The target is a bacterial RNase H type-1 domain-containing protein, possibly a single domain of it.

Target sequence: MNFIIYTDGASRGNPGQSACGIVIQSPDGVIWVQDGKYLGITTNNVAEYHAVLWACQRLISDFTKHLPTSVEFRLDSLLLASQLSGKYKVKNANLQVLHQQIKELEKNLGQVTYNYTPRANNFLADKMANMVLDKQLSA

Starting minibinder sequence: QNAYTPRDPGSLIYMRMTRADAERFRREYKVDYQVTPPDVARALGMGDDDDPDYVVIEMEATPENIDKGIEAYFELKEERRRQ

In silico complex, binder last:
């Protein structure tokens, strides 16, 4: 199967209370998954990497009968899209750990690409992350 | 429409299909879905054309419903390819 995945990391402060959001879609616009996950206190870049990692994990766990043949990630961070594409070196130790975990899971996903997308096009992943933060912080 | 009850965000599949296909999907796959309100469907980018023959449906994103949704998705694509 072919997938388009929007990911976003949200942080209230940097570091601060953080969450990630994911949207897993077909190329034709079917939304298979839209979800958010609370991460605790971390940085915005770590949260964004966690969103990518979590999307990889959800593809492996939730789509076992319909294996990925291609996955296009869409991120609103050009730096992170470039790091995950192999165009920039990852020097931060915490990001290196997540980057390596993502690259290991990529082996199960067929052809994987990482593209920059403007924030306006990433609104649903952003909404998922912020709804989780709003729920967590209002408790 | 009047039966719309917001579900927890983060656990819904959204599919666009004809009203006839939606009823067939419920009957054949025994899926409990709701019809997404038109304003919500537009906010998702799925209801821009206001075609009255089409609806957006939403259902829980369980492994079973993902499998059922994917089977319906391929069936609908195959039907369109033959046309």
């Amino acid at each position: 199967m072919n997938f388009i995945i929007y990911t976003d990391g949200a942080s209230r402060g940097n570091p601060g209370q953080s969450a990630c959001g994911i949207v897993i879609q077909s190329p034709d616009g079917v939304i298979w998954v839209q979800d958010g996950k609370y991460l605790g206190i971390t940085t915005n870049n770590v949260a964004e990497y966690h969103a990518v990692l979590w999307a990889c994990q959800r593809l492996i766990s939730d789509f076992t009968k319909h294996l990925p043949t291609s996955v296009e990630f869409r991120l609103d961070s050009l730096l992170l899209a470039s790091q995950l594409s192999g165009k920039y070196k990852v020097k931060n130790a915490n990001l290196q750990v997540l980057h390596q975990q993502i690259k290991e899971l990529e082996k199960n996903l067929g052809q994987v690409t990482y593209n920059y997308t403007p924030r306006a096009n990433n609104f649903l992943a952003d909404k998922m992350a912020n709804m989780v933060l709003d729920k967590q912080l209002s408790a | 429409q009047n039966a719309y009850t917001p579900r927890d965000p983060g656990s819904l599949i959204y599919m666009r299909m004809t009203r006839a296909d939606a009823e067939r999907f419920r009957r054949e796959y025994k899926v409990d879905y709701q019809v997404t309100p038109p304003d919500v469907a537009r906010a998702l980018g799925m209801g821009d054309d206001d075609d009255p023959d089409y609806v957006v449906i939403e259902m829980e994103a369980t492994p079973e419903n993902i499998d059922k949704g994917i089977e319906a998705y391929f069936e609908l694509k195959e039907e369109r390819r033959r046309q």

All structures and binding effects described here are computational predictions, not measurements.

## Candidate 1: P9F and K77N

Together, P9F and K77N are predicted to impair binding. In the starting binder, loop residue Pro9 only grazes the target's Gln34 and Met128, and Lys77 in helix 3 brushes the target's Asp28. The candidate cannot be placed reliably on the target, so its contacts are unknown. Losing proline's rigidity or a positive charge near Asp28 could each matter. The starting design remains the parent sequence.

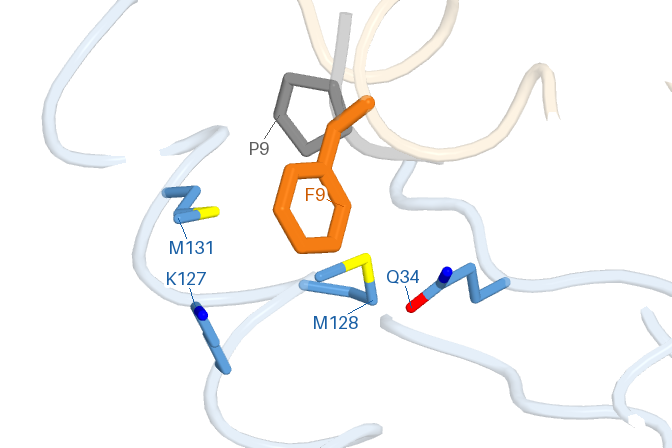
P9F is shown with the old side chain in gray, the new one in orange and target residues Gln34, Lys127, Met128 and Met131 in blue. The close-ups each come from a single predicted structure, whose polar contacts are dashed; the description keeps to bonds found in a majority of the models.

## Candidate 2: N2E

N2E leaves predicted binding essentially unchanged. This loop position near the binder's N-terminus makes no consistent target contact as either Asn or Glu, so the added charge has no evident partner. The mutation is not kept.

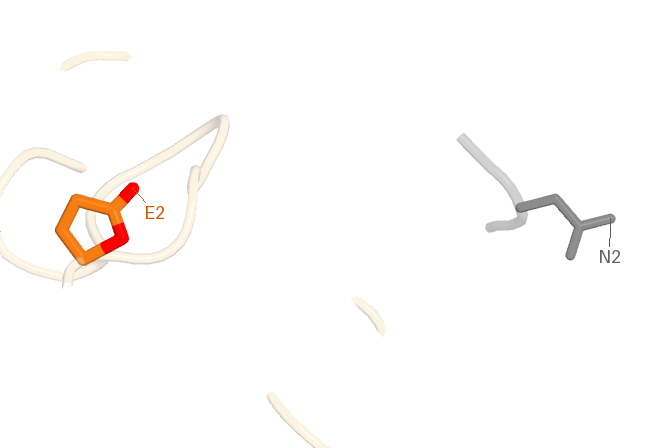
N2E is shown with the old binder laid onto the new pose and no target residue close enough to draw.

## Candidate 3: A43M and I66S

Combining A43M with I66S is predicted to impair binding. The binder's Ala43, in helix 2, lightly touches the target's Phe123, while Ile66, in helix 3, rests against the target's Asp62 and Phe63. No dependable pose emerges for the candidate. Serine would remove a hydrophobic partner for Phe63, although the bulkier Met43 may also contribute. Both mutations are discarded.

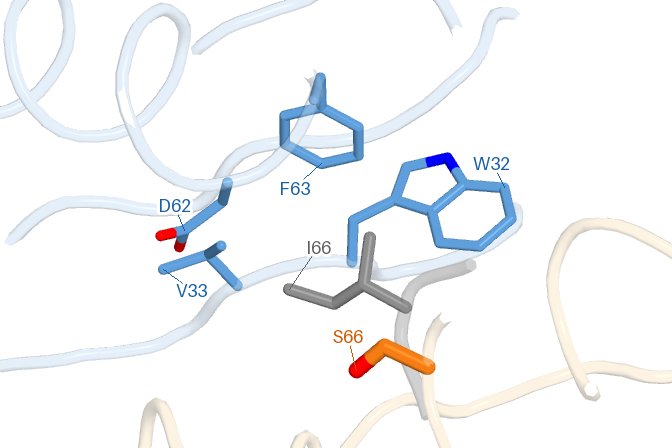
I66S is shown with target residues Trp32, Val33, Asp62 and Phe63.

## Candidate 4: I66E

On its own, I66E is predicted to impair binding. The binder's Ile66 contacts the target's Asp62 and Phe63, whereas the Glu66 variant has no well-defined pose. A carboxylate is probably a poor substitute beside an aromatic ring and another acidic residue. Ile66 stays.

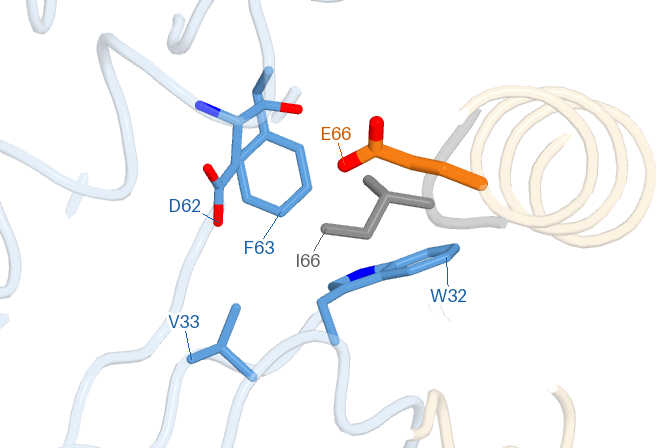
I66E is shown with target residues Trp32, Val33, Asp62 and Phe63.

## Candidate 5: D8N and D39S

The pair D8N and D39S is predicted to improve binding. Neither binder position, 8 in a loop or 39 in helix 2, engages the target consistently before or after mutation, so contacts do not explain the gain. Removing two negative charges might act through long-range electrostatics or the binder's own conformation. This candidate becomes the parent sequence.

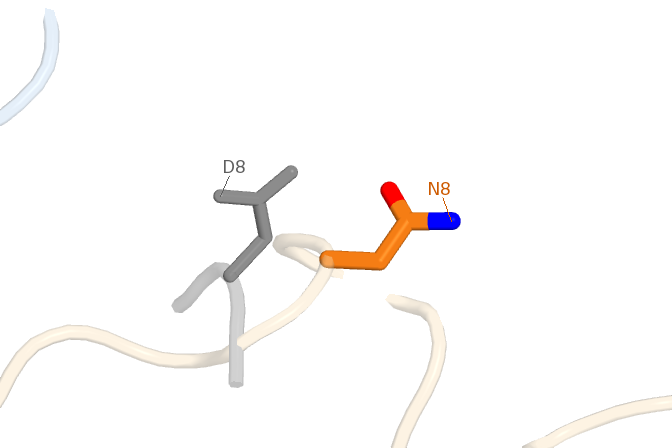
D8N is shown with no target residue near enough to draw.

## Candidate 6: I66N

With I66N, the prediction is a severe impairment of binding. In the parent sequence, Ile66 lies against the target's Phe63, but with Asn66 the binding pose becomes uncertain. Asparagine is uncharged and similar in size to isoleucine, which suggests that the trouble with serine, glutamate and asparagine alike is the loss of hydrophobic surface. The parent sequence is retained.

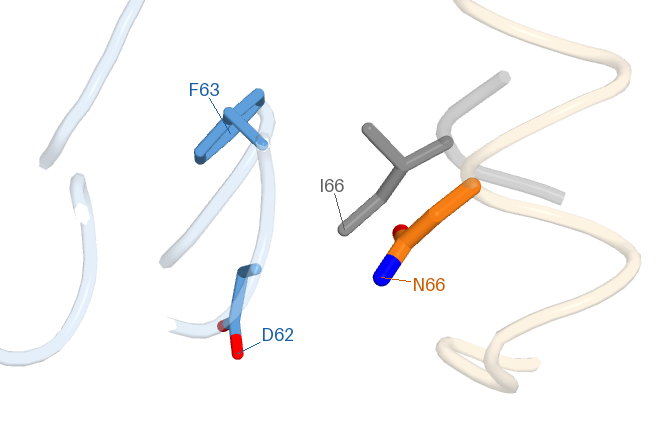
I66N is shown with target residues Asp62 and Phe63.

## Candidate 7: I13M

I13M is predicted to improve binding substantially. Both Ile13 and Met13, in the binder's first strand, lie against the target's Trp32, but the surrounding contacts shift. The binder's Ser11 now touches and hydrogen-bonds to the target's Asp35, and its Leu12 forms a backbone hydrogen bond with the target's Gln34. The binder's Met15 loses contact with the target's Val30.

Methionine is flexible and lacks isoleucine's branch next to the backbone, so it may fit against the indole ring while letting the two strands pair more closely. I13M enters the parent sequence.

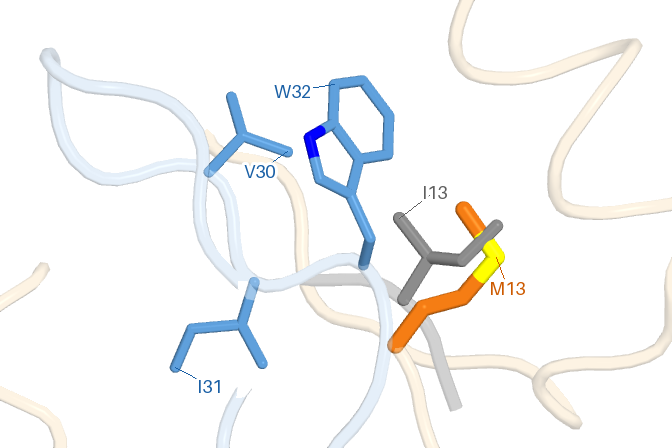
I13M is shown with target residues Val30, Ile31 and Trp32.

## Candidate 8: M13I and E79R

The reversion M13I, together with E79R, is predicted to impair binding sharply. The binder's Ile13 still meets the target's Trp32, but its Ala61 no longer touches the target's Val33. Position 79, in binder helix 3, has no persistent target contact as Glu or Arg. Given candidate 7, losing Met13 is the likelier cause, though a contribution from Arg79 cannot be excluded. Neither mutation is carried forward.

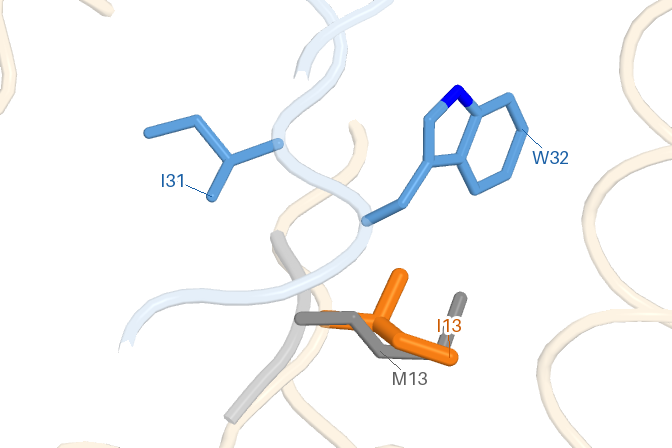
M13I is shown with target residues Ile31 and Trp32.

## Candidate 9: S11P and Y73W

S11P with Y73W is predicted to impair binding markedly. In the parent sequence, loop residue Ser11 hydrogen-bonds to the target's Asp35 and Arg58. Proline still touches Asp35 but, lacking both a hydroxyl and a backbone NH, makes neither bond.

In binder helix 3, Trp73 keeps tyrosine's contacts with the target's Asp28 and Trp32, including the hydrogen bond to Asp28, and trades Val30 for Met1 and Ser26. The binder's Lys77 also gains a salt bridge to Asp28. The lost serine bonds plausibly outweigh these additions, but the larger ring could also be unfavorable. The parent sequence stands.

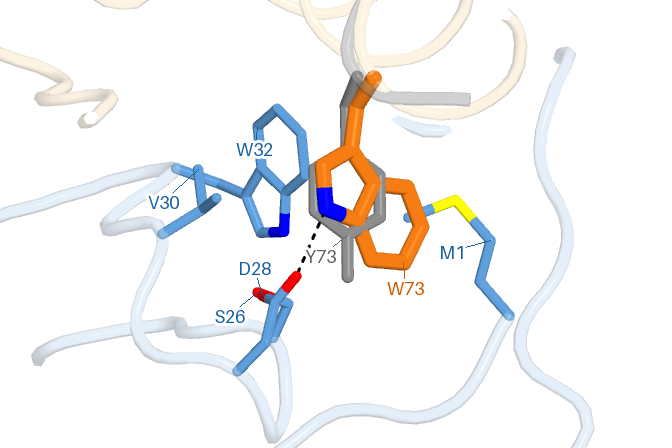
Y73W is shown with target residues Met1, Ser26, Asp28, Val30 and Trp32.

## Candidate 10: V35I and A72Y

Introducing V35I and A72Y is predicted to improve binding. Binder position 35, in a loop, and position 72, in helix 3, make no sustained target contact in either design, leaving the gain unexplained at the interface. The larger side chains may support the binder's own fold. Both join the parent sequence, with their separate contributions unknown.

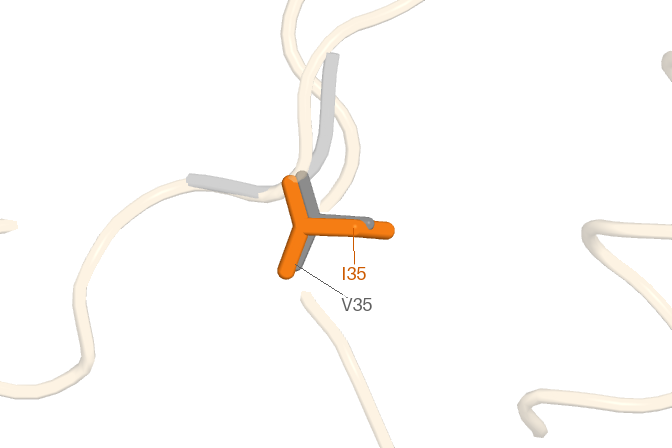
V35I is shown with no target residue within drawing range.

## Candidate 11: M13I and I70M

A large impairment of binding is predicted for M13I combined with I70M. In binder helix 3, Met70 preserves isoleucine's contacts with the target's Met1, Trp32, Phe63 and His66 and also reaches Phe3. The binder's Ile66 and Phe74 gain contacts with the target's Asp62 and His66, respectively.

The binder's Ile13 stays on Trp32, but its Ser11 loses the hydrogen bond to the target's Asp35, and its Met46 and Ala61 lose the target's Ile31 and Val33, respectively. This fits a poorer seating of the strand without Met13, while the effect of Met70 alone remains unresolved. The candidate is set aside.

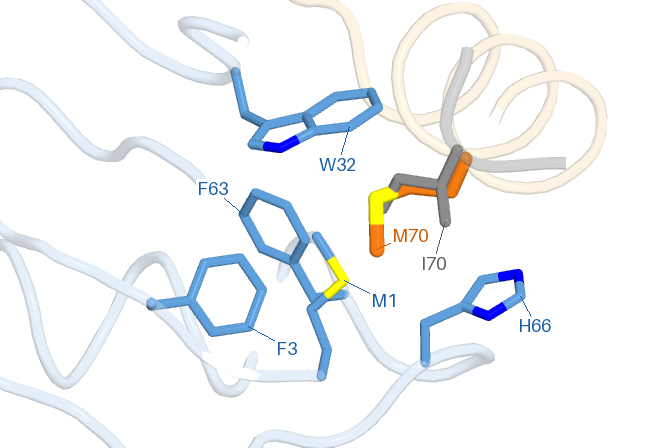
I70M is shown with target residues Met1, Phe3, Trp32, Phe63 and His66.

## Candidate 12: L12M and Y73F

L12M and Y73F together make little difference to predicted binding. In the binder's first strand, Met12 keeps leucine's backbone hydrogen bond with the target's Gln34. The binder's Phe73 gives up tyrosine's hydrogen bond to the target's Asp28 but still covers Asp28, Val30 and Trp32. Unless the mutations offset each other, the ring appears to matter more than its hydroxyl. The parent sequence keeps Leu12 and Tyr73.

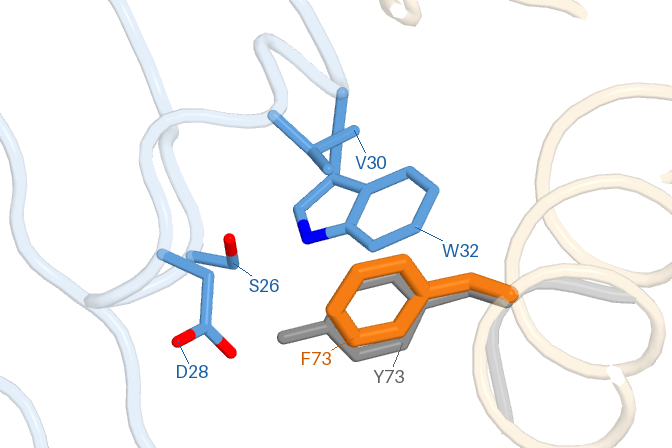
Y73F is shown with target residues Ser26, Asp28, Val30 and Trp32.

## Candidate 13: M13R and L44F

Pairing M13R with L44F is predicted to impair binding severely. In the parent sequence, Met13 contacts the target's Trp32, and Leu44, in helix 2, contacts the target's Leu124. The candidate yields no trustworthy pose. Arginine may bring a charge into a site that suits a nonpolar chain, and phenylalanine may crowd the leucine contact, but the two effects cannot be separated. Neither mutation is adopted.

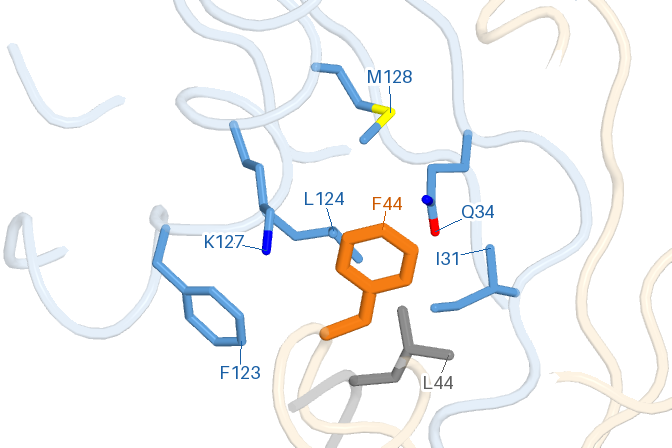
L44F is shown with target residues Ile31, Gln34, Phe123, Leu124, Lys127 and Met128.

## Candidate 14: L12D and M13I

For L12D with M13I, the model predicts greatly impaired binding. The binder's Asp12 loses leucine's backbone hydrogen bond with the target's Gln34 and only skims Ile31. Its Ile13 remains on the target's Trp32, but its Ser11 loses all contact with the target's Asp35 and Arg58. A new contact between the binder's Tyr73 and the target's Ser26 evidently does not compensate. Aspartate is a poor strand former and may add to the effect of losing Met13. The parent sequence is unchanged.

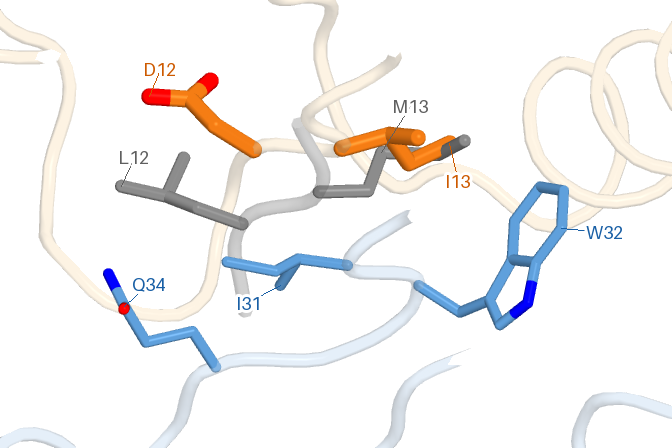
M13I and L12D are shown with target residues Ile31, Trp32 and Gln34.

## Candidate 15: I66Q and D67E

I66Q and D67E are jointly predicted to impair binding strongly. In the parent sequence, Ile66 contacts the target's Phe63, while Asp67 forms a salt bridge with the target's Lys65 and a hydrogen bond with His66. The candidate's pose is too uncertain to assign contacts. Glutamine is another polar replacement at position 66 and is the likelier cause, although the longer Glu67 could also misplace its charge. Both mutations are dropped.

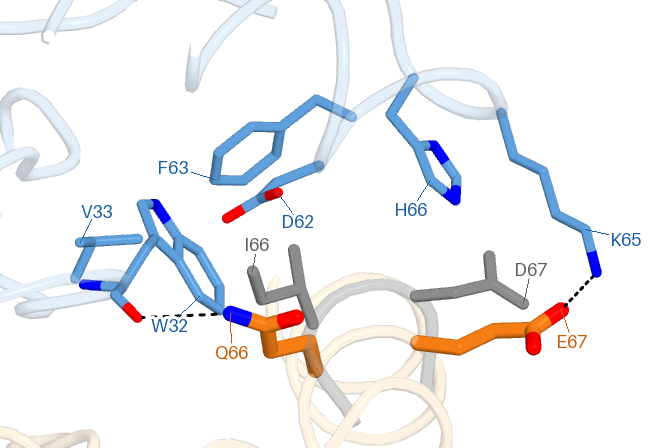
I66Q and D67E are shown with target residues Trp32, Val33, Asp62, Phe63, Lys65 and His66.

## Candidate 16: P9V and M13F

P9V together with M13F is predicted to impair binding greatly. In the parent sequence, Pro9 has no regular target contact and Met13 rests on the target's Trp32. The candidate gives no reliable complex. A rigid phenyl ring may be unable to fit as methionine does, and losing proline may loosen the preceding loop. The parent sequence is kept.

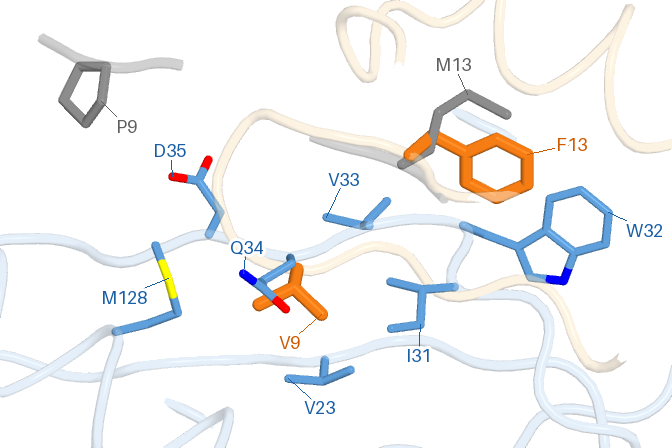
M13F and P9V are shown on the earlier design's pose, with target residues including Ile31, Trp32, Val33, Gln34 and Asp35.

## Final design

The best design overall is candidate 10, which carries D8N, I13M, V35I, D39S and A72Y. It has a confidently modelled interface and is predicted to bind much better than the starting design.

Final sequence: QNAYTPRNPGSLMYMRMTRADAERFRREYKVDYQITPPSVARALGMGDDDDPDYVVIEMEATPENIDKGIEYYFELKEERRRQ

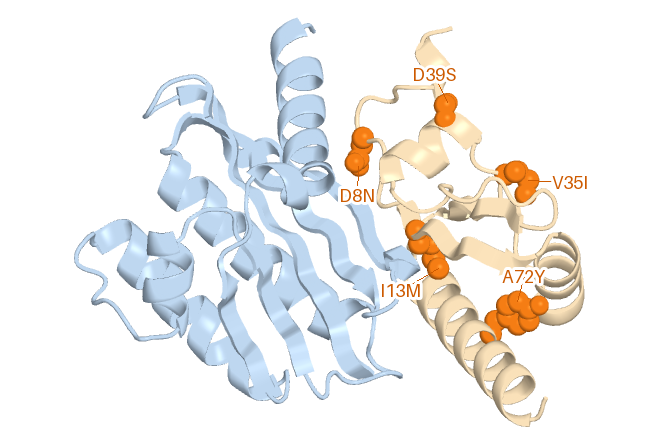
The final complex is shown with the target in pale blue, the binder in pale orange and side chains that differ from the start as orange spheres.

## What the target favors

The predictions favor a binder that pairs a strand with the target's Ile31 to Asp35 segment and surrounds Trp32 with nonpolar side chains. Binder positions 12 and 14 supply backbone hydrogen bonds to Gln34 and Ile31, respectively, and Ser11 bonds to Asp35 and Arg58. The clearest preference is for a flexible, unbranched, nonpolar methionine at binder position 13, against Trp32. Leucine or methionine appears acceptable at position 12.

On binder helix 3, the predictions favor hydrophobic Ile66 against the target's Phe63, and Tyr or Phe at position 73 over the target's Val30 and Trp32. The binder's Ile70 spans the target's Met1, Trp32, Phe63 and His66, its Asp67 pairs with the target's Lys65, and its Leu44, in helix 2, meets the target's Leu124. These three residues are reasonable to preserve, though none is tested alone.

The predictions argue most clearly against polar or charged residues at binder position 66 and isoleucine at 13. Arg or Phe at 13, Pro at 11, Asp at 12 and replacements of Pro9 are also suspect, but each appears only alongside another mutation. Added contacts do not guarantee better predicted binding, and positions that make no steady target contact can still improve it.